A serine in a helix of RsmD, a bacterial 16S rRNA methyltransferase, stood out in this binding site: small as it is, it had several nanobody side chains gathered around it. The enzyme came from an unclassified betaproteobacterium, and the nanobody met it across a mostly helical surface.

The target sequence: MVRIIAGRWKRKQLIVLDKKNLRPTPSKIRETLFNWLTLRLDLSSALVLDLFCGSGALGIEAASRGAKQVNFIDSDQKVVDQLNYFIEGLGNPKNIKTYCKEAIEWLKLNQNAKFDLVFLDPPFESSLITETLPILYNQVNYNGYIYVEYDKEMNSLFDSIGFEVVRVGKSGAVRYCLITKK

The starting nanobody: QVQLVESGGGLVQTGGSLRLSCAASGRTSKLLVMGWFRQAPGKEREFVSSIIFINNLTFYANSVKGRFTISRDNAKNTVYLQMNSLKAEDTAVYYCAAFAIIKGKDGPGYLREYWGQGTQVTVSS

Predicted starting complex, target first:
Amino acid sequence: MVRIIAGRWKRKQLIVLDKKNLRPTPSKIRETLFNWLTLRLDLSSALVLDLFCGSGALGIEAASRGAKQVNFIDSDQKVVDQLNYFIEGLGNPKNIKTYCKEAIEWLKLNQNAKFDLVFLDPPFESSLITETLPILYNQVNYNGYIYVEYDKEMNSLFDSIGFEVVRVGKSGAVRYCLITKK
Amino acid sequence: QVQLVESGGGLVQTGGSLRLSCAASGRTSKLLVMGWFRQAPGKEREFVSSIIFINNLTFYANSVKGRFTISRDNAKNTVYLQMNSLKAEDTAVYYCAAFAIIKGKDGPGYLREYWGQGTQVTVSS
């Protein structure tokens, strides 16, 4: 169970499917992220993408805090169905859209879509961060941000694909950061 | 395995030019990006320039913009760094770097970093 921290859906609970690859971002990390964003991004005007959304904890938090639009992407239909069930309970807000599709395929099919905030939290020990970031470069607005969860040092890669690290944190083996276009 | 071999370094006067080359050999079909980093004595290694293989986008550190140009020869798996209007602060060992995704037969992919041995660039007045 994951609780929404702030905004119009504060204290509502997301149900987390018991699946091997689902690990919702802990509430302490989510609070830290949105504190980082407070001075950097006006959520009320922000187009948000939750690329490997899982339970939707990150994207729903952004929507609860007033994001203009949030798109949720996950390749697992059961994950998307559970998220849709939760969204129906919120009254089917018009600023939320969900897609059952692989993230890279979705990005390629939607090349003209641009975002102000992207959550990039794929399964650990995969190559998906490194496959996705070069594509995202052209789909994130200047002065936009990507939030990345990862498990090993990646600063040389971020530099090499045109991103700079704005904030970084660590909790156990999990690293997380906010990056932006140089 | 990918091997990177730099060439083209040397001694040059302020305002001069050099062209660095980095030839990649081995399993090069999975290369995502190649680029250049440099390290001056007593300093940390810093990013200089890169080129993304899928779309040929190029990136430059602010300190070299307008003076350095990265380019690629697809047929030879080689990247070049044309360095013009060289300054004393450009003196460093220049390292070629490459990043690749290596997938096993039925296993997950890995990010692999490859680095050359470096080539010295010295800019004197």

All structures and binding changes described here were predicted by a computer model, and none was observed in an experiment. Residues are numbered sequentially along each chain, without an antibody numbering scheme.

That serine was the target's Ser160. The nanobody's Ser50 hydrogen-bonded to its backbone, while Val33, Phe47 and Phe99 packed around it. Nearby, CDR2 covered the target's Tyr137 and Ile161, and CDR3 reached its Ser127, Thr130 and Glu131. Each variant was built on and compared with the template, the best design up to that point.

Gly109 to Ser, in CDR3, was predicted to be harmless but no help. The glycine had only brushed the target's Glu125, Ser126 and Ser127, whereas the serine formed a backbone-to-backbone hydrogen bond with Ser127. Such a bond needs no particular side chain, which may be why adding one gained nothing. The template kept its glycine.

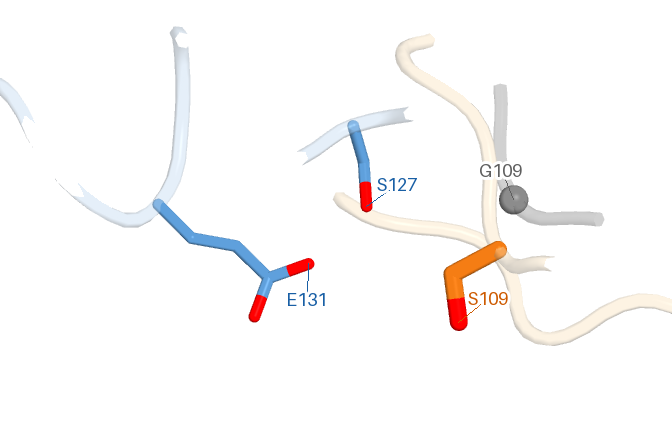
Gly109 to Ser beside the target's Ser127 and Glu131, with the old side chain in gray, the new one in orange and target residues in blue. These views use one predicted model apiece and draw its polar contacts as dashes; the text counts only contacts that most of the models share.

Val33 to Ser in CDR1, together with Leu57 to Tyr in CDR2, was predicted to bind far worse. Val33 had rested on the target's Ser160 and Leu57 on its Tyr137, but the model could not place the variant reliably. Either the loss of valine's nonpolar surface or the bulk of tyrosine could have been responsible, and both were discarded.

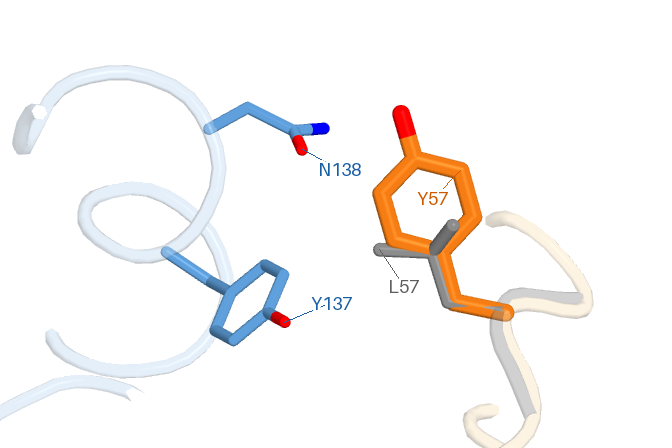
Leu57 to Tyr near the target's Tyr137 and Asn138, with the variant laid onto the template's pose.

Ile52 to Leu in CDR2 and Phe99 to Met in CDR3 were jointly expected to hurt. Ile52 had packed against the target's Ile161, and Phe99 against its Ser156, Leu157 and Ser160. The variant's position on the target was uncertain. Both replacements were hydrophobic, so shape probably mattered: leucine branches differently from isoleucine, and methionine lacks a flat, rigid ring. Neither was kept.

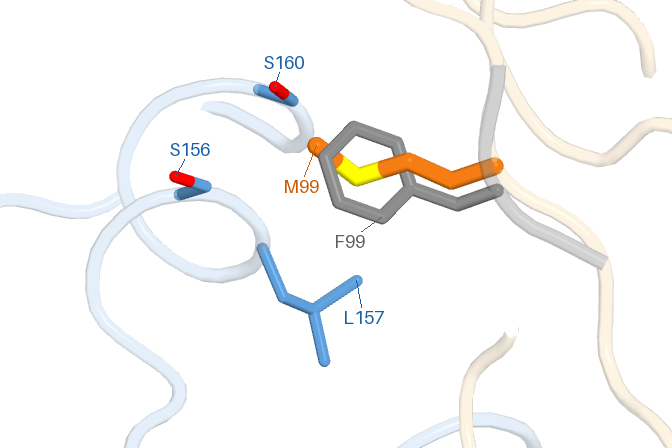
Phe99 to Met with the target's Ser156, Leu157 and Ser160.

With Ile54 to Phe and Leu57 to Gln, both in CDR2, the nanobody was predicted to bind better. Ile54 had made no lasting contact, but the longer phenylalanine reached the target's Pro134, and aromatic rings often sit well against proline. Gln57 preserved the packing on the target's Tyr137 and added a hydrogen bond to its Asn138. The nanobody's Leu32 lost its hold on Pro134. Either new contact could have supplied the gain, and the pair entered the template.

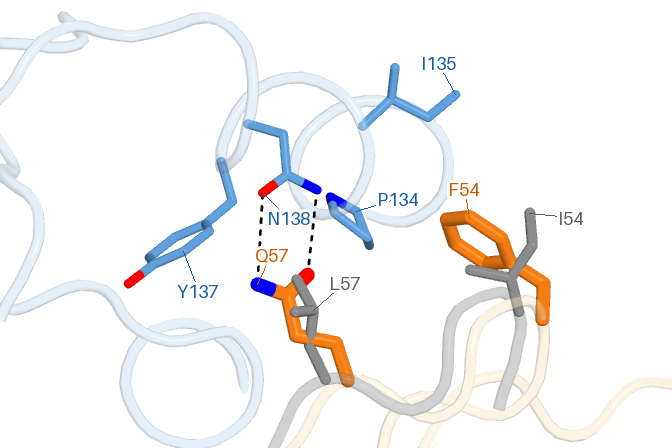
Leu57 to Gln and Ile54 to Phe, with the target's Pro134, Ile135, Tyr137 and Asn138.

On its own, Phe99 to Asn was predicted to be highly damaging. With a short polar amide replacing the ring that had covered the target's Ser156, Leu157 and Ser160, no dependable binding position emerged. This single mutation suggested that the patch needed a broad nonpolar cover despite its serines, so Phe99 stayed.

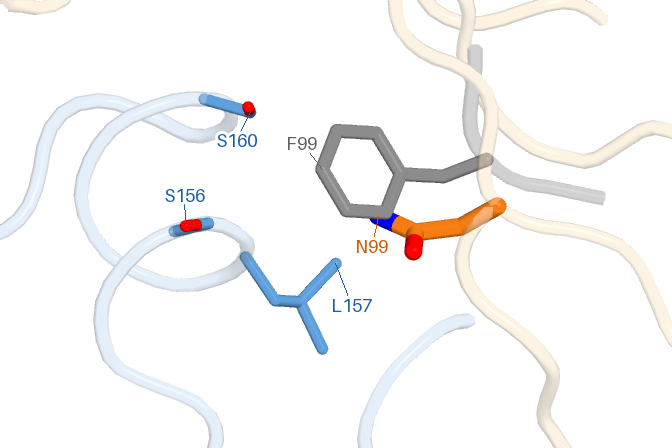
Phe99 to Asn opposite the target's Ser156, Leu157 and Ser160.

A variant combining Ile52 to Phe and Phe59 to His in CDR2 was much less likely to bind, by the model. Ile52 had touched the target's Ile161, and Phe59 had spanned its Tyr137, Ile161 and Gly162. The variant could not be docked with confidence. A larger residue at 52 may have crowded this hydrophobic patch, or a more polar ring at 59 may have covered it poorly. The template was unchanged.

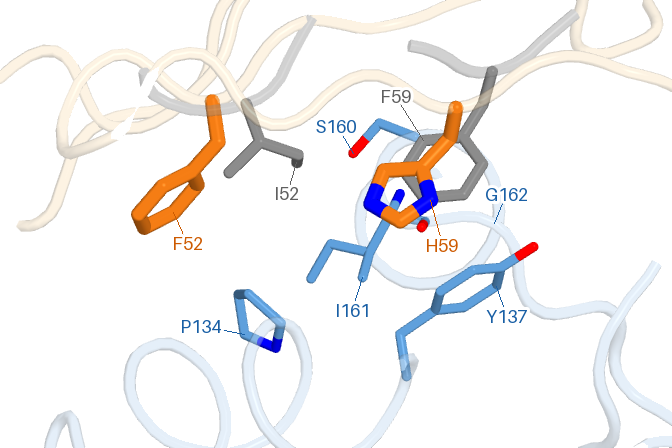
Phe59 to His and Ile52 to Phe, with the target's Pro134, Tyr137, Ser160, Ile161 and Gly162.

Lys30 to Gly, in CDR1, was expected to help. Neither residue held any steady contact with the target, but the nearby Leu32 regained its packing on the target's Pro134. Glycine allows backbone angles that other residues resist, so it may have let the loop settle differently. Gly30 joined the template.

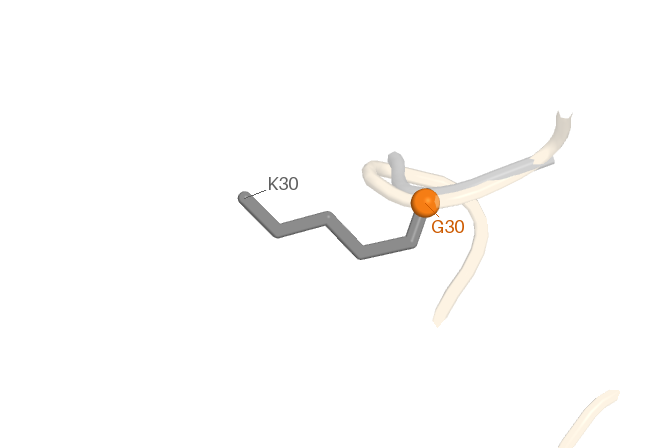
Lys30 to Gly, with no target residue close enough to be drawn.

Lys105 to Ser, in CDR3, was predicted to be tolerated, leaving binding about the same. The position had no consistent contact with the target before or after, so its charge and length apparently mattered little. It was not carried forward.

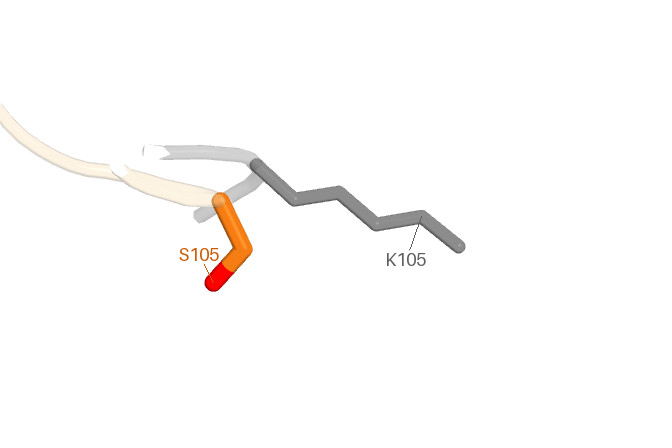
Lys105 to Ser, with no target residue near enough to show.

Ile101 to Leu, in CDR3, was predicted to be very harmful. Isoleucine had lain across the target's Ser127, Thr130 and Glu131, while its isomer touched only Ser127. Elsewhere, Leu32 left the target's Pro134, Val33 left its Ser160, and Ile52 shifted from its Ile161 to Pro134. A new backbone hydrogen bond from Leu111 to the target's Lys152 did not compensate. A small change in shape seemed to have shifted the wider interface, and Ile101 was retained.

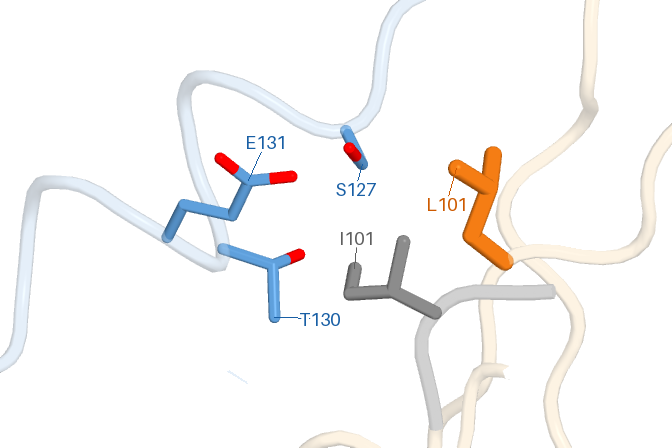
Ile101 to Leu against the target's Ser127, Thr130 and Glu131.

Ile101 to Asp with Glu113 to Gly, both in CDR3, was predicted to bind much worse. Asp101 packed on and hydrogen-bonded to the target's Ser127, but lost Thr130 and Glu131, whose negative charge may have repelled it. Gly113 gave up a faint contact with the target's Glu153. Leu32, Val33 and Ile52 were disturbed just as with Leu101, which pointed to position 101 without clearing position 113. Both mutations were dropped.

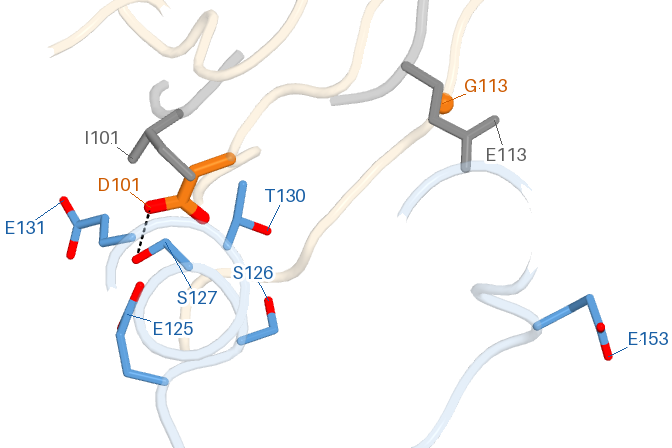
Ile101 to Asp and Glu113 to Gly, with the target's Glu125, Ser126, Ser127, Thr130, Glu131 and Glu153.

Glu113 to Tyr alone was expected to hurt badly. Where glutamate had grazed the target's Glu153, tyrosine hydrogen-bonded to that residue's backbone, but Val33 again came off the target's Ser160. Accommodating the ring may have cost central packing for a peripheral bond, although the contacts hardly explained so large a drop. Glu113 remained.

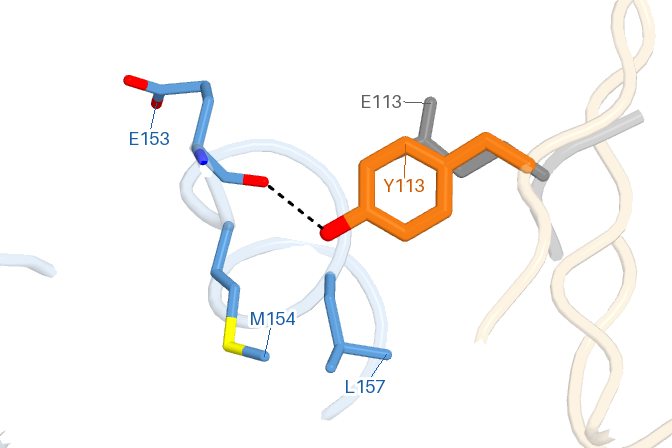
Glu113 to Tyr beside the target's Glu153, Met154 and Leu157.

Ser50 to Tyr plus Asn55 to Asp, in CDR2, made the nanobody far less likely to bind, by the model. Ser50 had fitted against the target's Ser160 and bonded to its backbone, while Asn55 had only skimmed its Asn138. The variant had no trustworthy pose. A bulky ring in the serine's tight space was the likelier cause, though the added charge was not tested separately. Neither mutation was adopted.

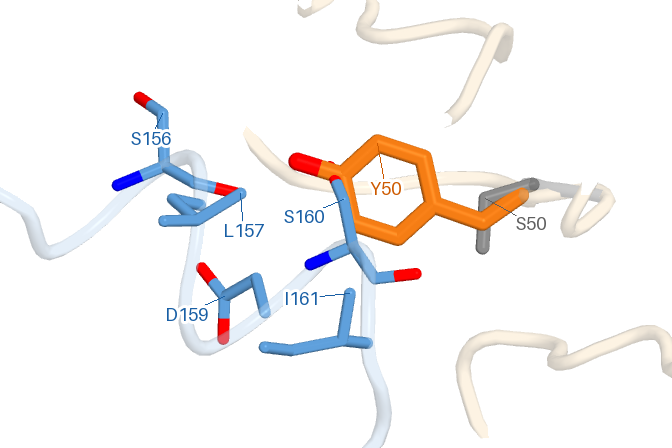
Ser50 to Tyr, with the variant laid onto the template's pose, among the target's Ser156, Leu157, Asp159, Ser160 and Ile161.

Val33 to Arg and Phe59 to Leu were together predicted to be severely damaging. Val33 had packed on the target's Ser160 and Phe59 on its Tyr137, Ile161 and Gly162, and the model found no convincing arrangement without them. A long charged chain may not have fitted at 33, or leucine may have covered too little at 59. The template stood.

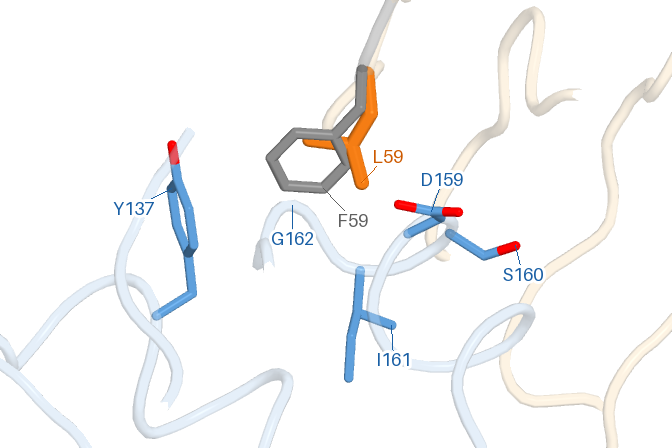
Phe59 to Leu, with the variant laid onto the template's pose, near the target's Tyr137, Asp159, Ser160, Ile161 and Gly162.

Leu32 to Ile in CDR1, paired with Pro108 to Arg in CDR3, was predicted to be advantageous. Leu32 had touched the target's Thr130 and Pro134, and isoleucine kept only Thr130. Pro108 had scarcely reached the target's Glu125, whereas arginine formed a salt bridge with it and a hydrogen bond to its backbone. A backbone bond that Gly109 made to the target's Ser127 in this template was lost. Charge pairing was a plausible but unisolated source of the gain, and both mutations went into the template.

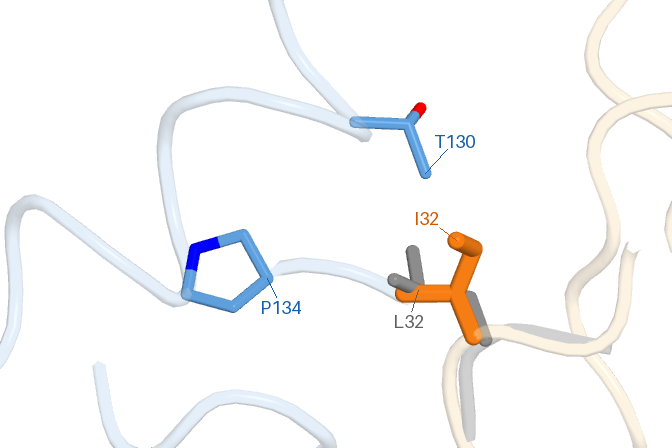
Leu32 to Ile with the target's Thr130 and Pro134.

Leu111 to Ala, in CDR3, was predicted to bind far better. Leucine had packed on the target's Thr130 and Lys152, while alanine sat against its Ser127, and Arg108 lost its bond to the backbone of the target's Glu125. These contacts did not account for so large a gain, but removing bulk may have let the loop seat more comfortably. This variant became the template.

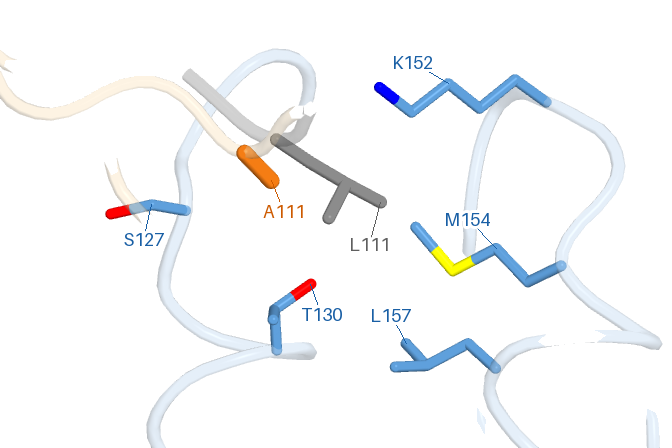
Leu111 to Ala among the target's Ser127, Thr130, Lys152, Met154 and Leu157.

Ile101 to His with Glu113 to Gln was predicted to be tolerated, with no real gain. Histidine lost the target's Thr130 but, unlike leucine and aspartate, held Glu131 as well as Ser127. Gln113 just brushed the target's Ser156, as glutamate had in this template. Ile32 gained packing on the target's Glu131, and Gly109 recovered its backbone bond to Ser127. Keeping Glu131 covered may have made the difference, though the template had also changed since the earlier mutations at 101. The pair was not kept.

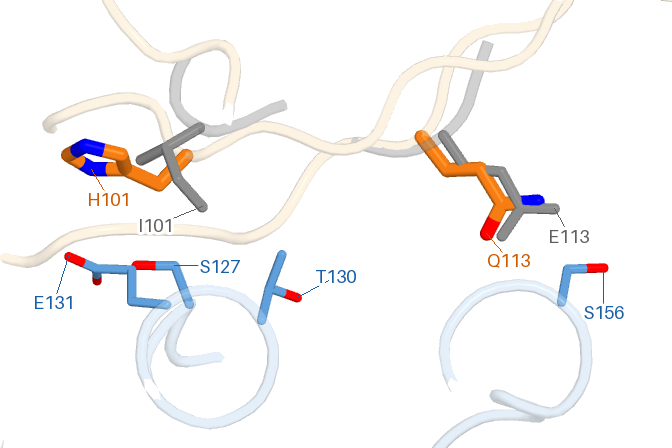
Ile101 to His and Glu113 to Gln, with the target's Ser127, Thr130, Glu131 and Ser156.

The best design overall carried Lys30 to Gly, Leu32 to Ile, Ile54 to Phe, Leu57 to Gln, Pro108 to Arg and Leu111 to Ala. It was predicted to bind far better than the starting nanobody, with a confidently modelled interface.

Its sequence: QVQLVESGGGLVQTGGSLRLSCAASGRTSGLIVMGWFRQAPGKEREFVSSIIFFNNQTFYANSVKGRFTISRDNAKNTVYLQMNSLKAEDTAVYYCAAFAIIKGKDGRGYAREYWGQGTQVTVSS

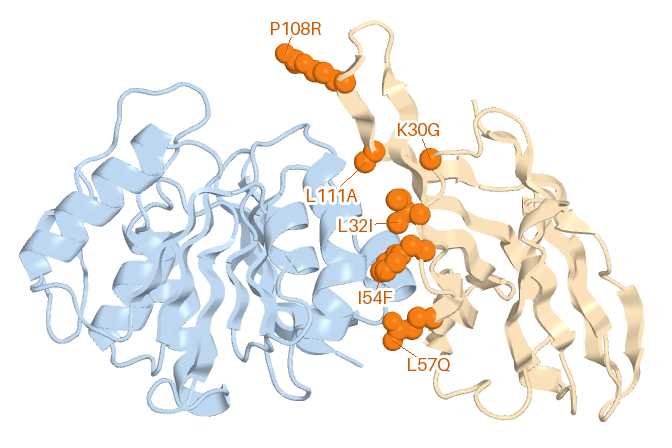
The whole final complex, with the target in pale blue, the nanobody in pale orange and side chains that differ from the start as orange spheres.

For this target, the predictions favored a conserved core around its Ser160 and Ile161. On the nanobody, that meant a small hydrogen-bonding Ser50, branched Val33 and Ile52, and aromatic Phe59 and Phe99, flanked by framework Phe37, Phe47 and Trp115. Of these, only Phe99 was mutated alone, and the three flanking residues were never varied. Position 101 appeared to need a side chain that reached the target's Ser127 and Glu131 together.

The predicted gains came around that core: an aromatic at 54 over the target's Pro134 and Ile135, an amide at 57 for its Asn138, glycine at 30 and, most strongly, a small residue at 111. Isoleucine at 32 and arginine at 108 helped as a pair, though Arg108 was not among the final design's main contacts. The predictions argued against bulk at 50 and 113, a small polar residue at 99, leucine or aspartate at 101, and any new hydrogen bond that came at the expense of packing on the target's Ser160.